Side-chain substitutions in a minibinder against a cupin domain-containing protein

Target, from Hyphomicrobiales: MVRHRSGLAVAVLTPKTCAVASRSARSKQWEPAMWRAILSGTILGTALFLIGGQITVGQQAPTIKRTDLLKTALPEMEGKDMSVWVADIPPNSATGRHSHPTPRFVYVLDGAVVYEVDGKPPQTFKAGEAYAEMPGEVHNFRNASSAQPARALGFQYATKGQPLQTNAP

Starting binder: MDDDDDDDDDDEEELRILKQLFKYLKQLKPGISRSGPGSPEEKEYIDKFYEILKRALERREEEVERRKKRRRR

Predicted complex (target, then binder):
Amino acid sequence: MVRHRSGLAVAVLTPKTCAVASRSARSKQWEPAMWRAILSGTILGTALFLIGGQITVGQQAPTIKRTDLLKTALPEMEGKDMSVWVADIPPNSATGRHSHPTPRFVYVLDGAVVYEVDGKPPQTFKAGEAYAEMPGEVHNFRNASSAQPARALGFQYATKGQPLQTNAP
Amino acid sequence: MDDDDDDDDDDEEELRILKQLFKYLKQLKPGISRSGPGSPEEKEYIDKFYEILKRALERREEEVERRKKRRRR
């Protein structure tokens, strides 16, 4: 006869949640990484990543792969669409120099990326960080790592029928 | 009939995507643009993206509700 029906014994008398967490928990435990490891973020990321990540294995050169998630009209901005995509960013991959006439919001989902604007120091962004790419500036976007893949969410609005970016010499 | 079902699925998928984007932006939005270097102009664009997504979500929710009502007639 086991009295382990007491998952309570694990939950109630396991001060491990208190002891382990309390040591550095207050500010550090609530870093986005731990909360993100919980089911809600993991489930969403897993579904998206399984589709994108597996398919990109066949490419010869490290090419950034974009998966379109949404493209829809913006009624308050005549003639413009909003576009949402996820980029799978292999190690050592880069977009190459390009620009776009409207701003682009980038949110790093996994790994780290480097944003390079002509004439400015490179900026590195890690998972959980975000930035805006300025309109009209020529820039390059690359993986910060030679060993680990990265993933980023992109959001931008653009004139309907125009490309989302233009390569620069 | 099948067209109606496809429209409902598309509508719900768009709403899910918009809601997820809004949640990502809300994680960054409470007075903090992000953890990296940020200019006032960059902050302004991030705030603009937040408002664009907020309004897009509101309009899409209203449109989906209107389509559901029309189909029930």

The site is a largely hydrophobic surface of the target's strands, including Met82, Phe105, Tyr107 and Phe155, bordered by loops carrying Glu76 and Met134. The 73-residue binder lies across it with two helices. All structures and binding effects are computed, not measured. Each variant is compared with the parent, the best design up to that point.

Q27E with G38F is predicted to stabilize the complex greatly. In helix 1, Glu27 keeps the hydrogen bond that Gln27 makes to target Tyr107 and adds packing against it. In the binder's loop, Phe38 reaches target Met134, where glycine has no steady contact. The pose shifts, bringing binder Ile32 onto target Ala130 and Tyr131. A stronger hydrogen-bond acceptor and added nonpolar burial could each contribute. This variant becomes the parent.

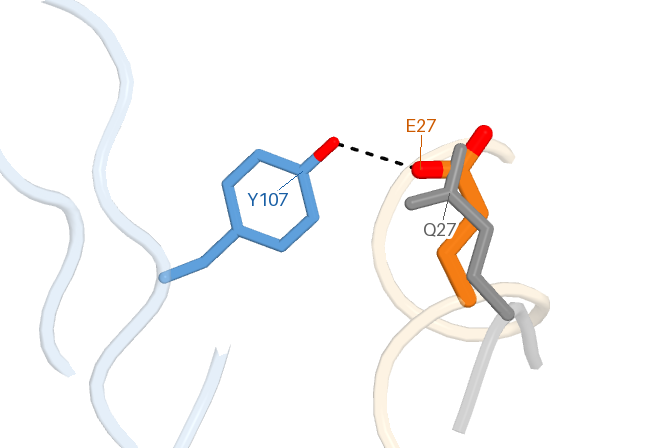
Q27E beside target Tyr107, with the old side chain gray, the new one orange and target residues blue. These views use one predicted model apiece and draw its polar contacts as dashes; the text counts only contacts that most of the models share.

With E27N and R60K, the modelled interface deteriorates sharply. Binder Asn27 loses both the hydrogen bond and the packing with target Tyr107, plausibly because it is too short. Lys60, in helix 2, gives up arginine's contact with target Leu70, and binder Ile32 slips off target Phe105 and Ala130.

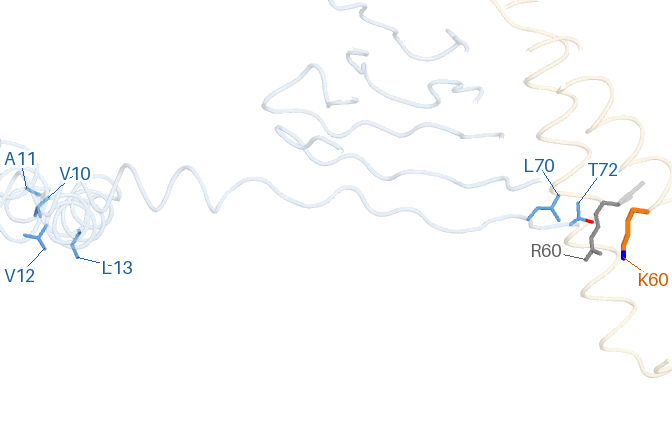
R60K with target Leu70, Thr72 and Val10 to Leu13.

I32D with R59F is predicted to destabilize the complex severely, leaving no reliable pose. In the parent, Ile32 rests on target Phe105, Ala130 and Tyr131, while Arg59 forms a salt bridge with target Glu76. Placing a carboxylate in a nonpolar patch and removing an ion pair are both likely to be costly.

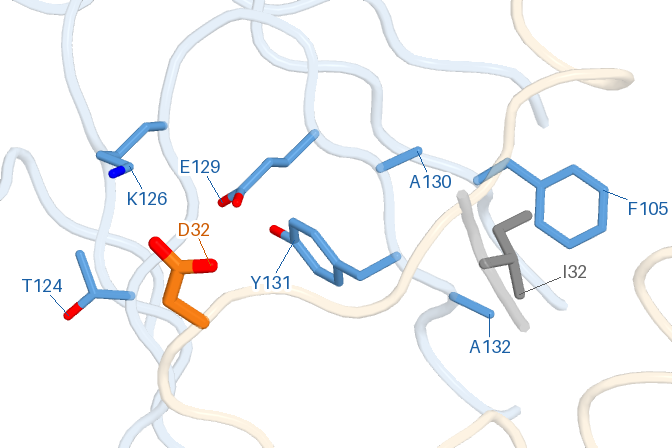
I32D overlaid on the parent's pose, near target Phe105, Ala130 and Tyr131.

I32L with R55H also brings a large predicted destabilization, and the binder cannot be placed with confidence. Leucine retains the hydrophobicity of binder Ile32 but branches differently, so shape may matter here. Binder Arg55 only grazes target Glu76 in this parent, although its replacement may contribute.

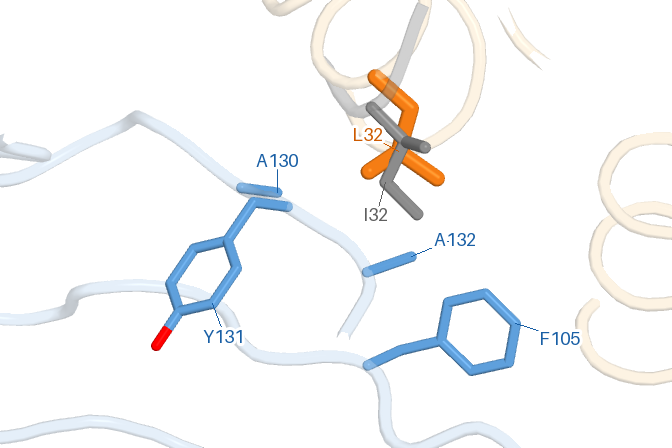
I32L with target Phe105, Ala130, Tyr131 and Ala132.

The modelled interface deteriorates greatly with I32V and L57I. Binder Val32, one carbon shorter, holds none of isoleucine's contacts, and Ile57 loses leucine's marginal contact with target Leu70 and Val84. In the shifted pose, binder Ser35 loses its backbone hydrogen bond to target Gln123. Together, the position 32 variants suggest a need for isoleucine's size and shape, though each carries a second substitution.

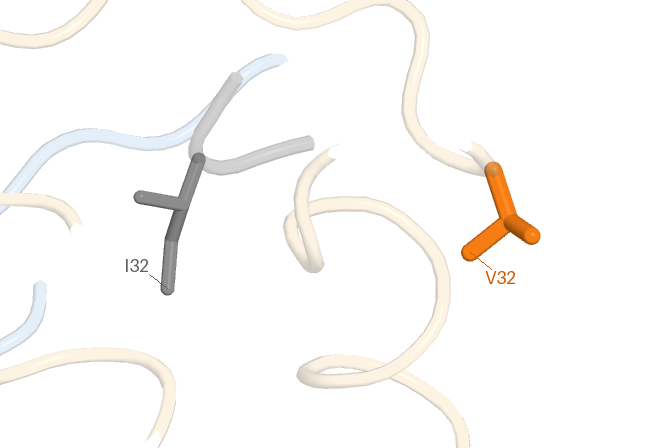
I32V, with no target residue near enough to be drawn.

Y45E with I52L, both in helix 2, is predicted to stabilize the complex. Binder Glu45 packs against target Pro103 and Pro135, as tyrosine does. Where binder Ile52 meets target Leu74 and Met77, Leu52 meets Glu76, Met77, Met82 and Tyr157 in a shifted pose. This broader packing may explain the gain, but the substitutions are not tested separately. Both are carried into the new parent.

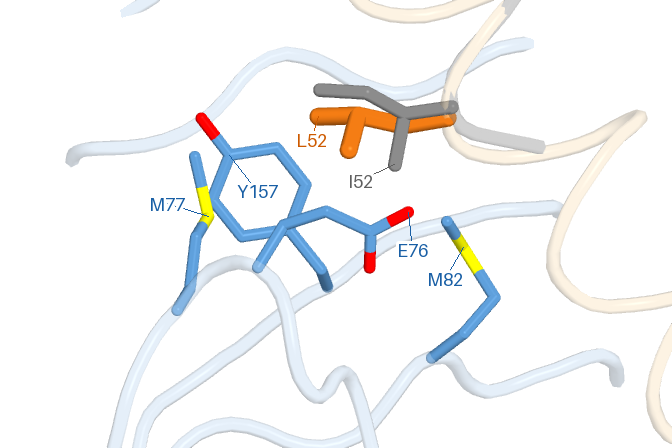
I52L with target Glu76, Met77, Met82 and Tyr157.

R16E with L21I leaves the modelled interface about as favorable as the parent's. Binder position 16 has no steady target contact with either charge, and Ile21 takes over leucine's packing on target Val84. The parent is retained.

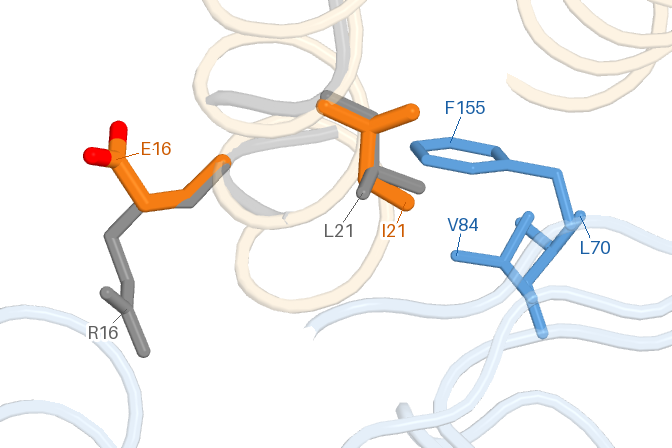
L21I and R16E with target Leu70, Val84 and Phe155.

For E42W with E45L, the prediction is severe destabilization, with no dependable pose. Parent Glu42 lies against target Met134 near the like-charged Glu137, and parent Glu45 against target Pro103 and Pro135. Any relief of repulsion appears to be outweighed, perhaps because tryptophan crowds this edge of the site.

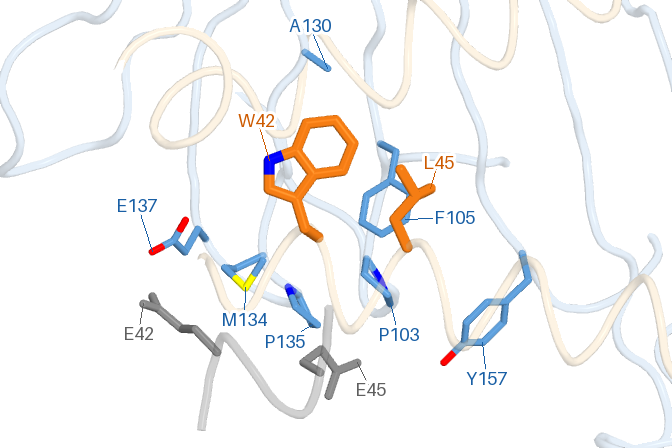
E42W and E45L overlaid on the parent's pose, near target Pro103, Met134, Pro135 and Glu137.

L25A with P37K has essentially no predicted effect and is not kept. Neither binder position, in helix 1 and the loop respectively, engages the target steadily before or after, which probably explains the tolerance.

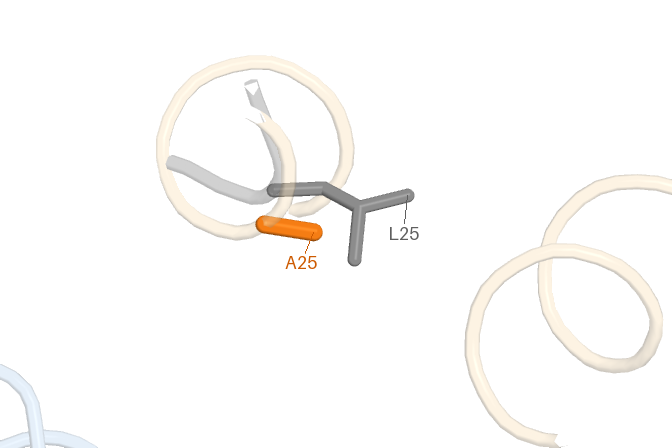
L25A, with no target residue within drawing range.

Y24M with A56W makes the modelled interface deteriorate markedly. Binder Met24 keeps tyrosine's contacts with target Tyr107 and Leu153 but loses Leu109. Binder Trp56 extends beyond alanine's partner, target Met82, to Leu70 and Thr72. Its bulk may force the accompanying shift in pose, at a cost the added contacts do not repay.

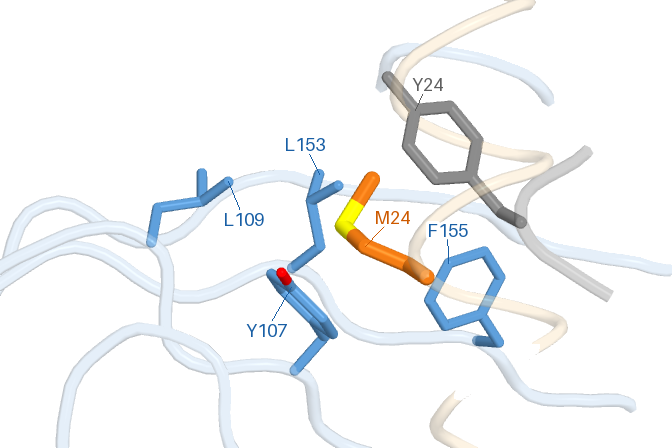
Y24M with target Tyr107, Leu109, Leu153 and Phe155.

Predicted stability is little changed by E13Q with R16I, so the parent stands. Binder Gln13 drops glutamate's faint contacts with target Gly7, Ala9 and Val10, and binder position 16 remains unengaged. This part of helix 1 seems to contribute little.

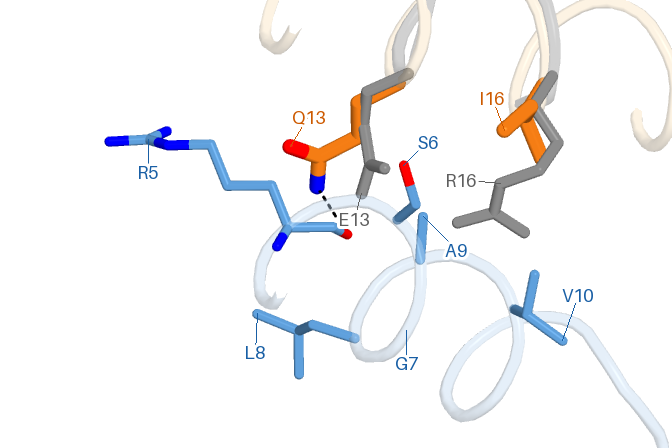
E13Q and R16I with target Arg5 to Val10.

Y24L with R60M is likewise predicted to be neutral and is not adopted. Binder Leu24 keeps target Tyr107 and exchanges Leu109 and Leu153 for Phe155. Binder Met60 settles on target Leu70 and Thr72, which arginine only brushes. Unless Met60 masks a loss, position 24 does not need an aromatic ring, making Trp56 the likelier liability in the earlier pair.

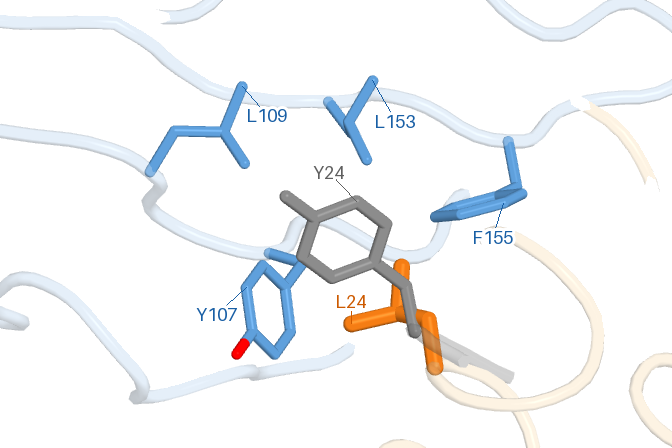
Y24L with target Tyr107, Leu109, Leu153 and Phe155.

With I17F and E45D, the modelled interface neither improves nor deteriorates appreciably. Binder position 17 moves from target Ala9 to Trp30, Trp35, Leu39, Leu69 and Leu70, while the shorter Asp45 leaves target Pro103 and Pro135 and just reaches Met134. Gain and loss may cancel, and the parent is unchanged.

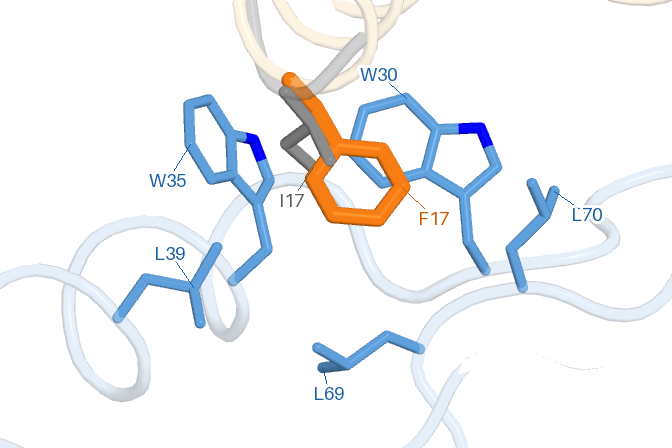
I17F with target Trp30, Trp35, Leu39, Leu69 and Leu70.

E14I with I17V is predicted to destabilize the complex. Binder Ile14 loses glutamate's slight contact with target Leu70, and Val17 trades isoleucine's packing on target Ala9 for a weak contact with Leu69. Reduced packing is a possible cause, but such small changes explain the result only partly.

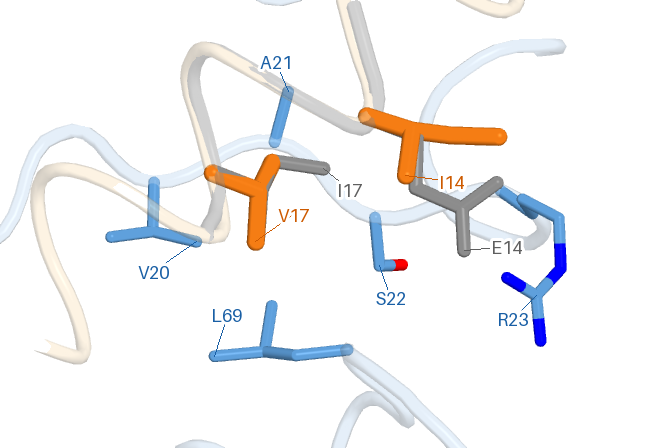
E14I and I17V with target Val20 to Arg23 and Leu69.

E14H with L53F causes a large deterioration in the modelled interface. Binder His14 has no steady contact, whereas glutamate skims target Leu70. Binder Phe53 retains leucine's partners, target Met82 and Phe155, and adds Gln156 as the pose shifts. The ring may overfill this space, although an effect of losing Glu14 cannot be excluded.

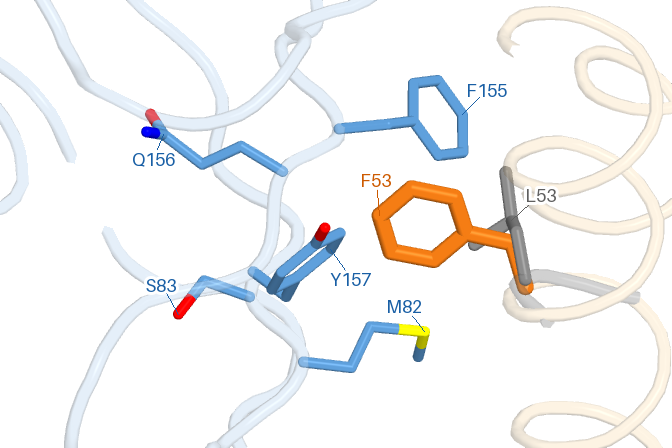
L53F with target Met82, Phe155, Gln156 and Tyr157.

The best design carries Q27E, G38F, Y45E and I52L. Its modelled interface is confident and greatly improved over the start, although binder Phe38 no longer contacts the target steadily.

Final binder: MDDDDDDDDDDEEELRILKQLFKYLKELKPGISRSGPFSPEEKEEIDKFYELLKRALERREEEVERRKKRRRR

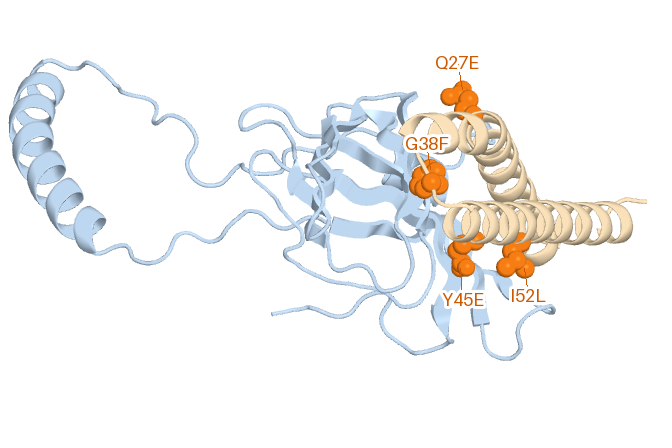
The final complex, with the target pale blue, the binder pale orange and side chains differing from the start as orange spheres.

The predictions favor a closely fitted hydrophobic core. Binder Leu28, Ile32, Ile46 and Phe49 gather around target Phe105, with isoleucine preferred at 32, while binder Phe49, Leu52, Leu53 and Ala56 cover target Met82. Around this core, the favored binder has glutamate at 27 to hydrogen-bond to target Tyr107, a tyrosine or leucine at 24 to pack on it, glutamate at 45 beside target Pro103 and Pro135, and arginines at 55 and 59 facing target Glu76. Binder positions 16, 25 and 37 appear tolerant. With the caveat that all substitutions come in pairs, the predictions argue against shortening binder residue 27, replacing Ile32 or Glu14, removing the charge at 59, and adding bulky aromatics at 42, 53 or 56.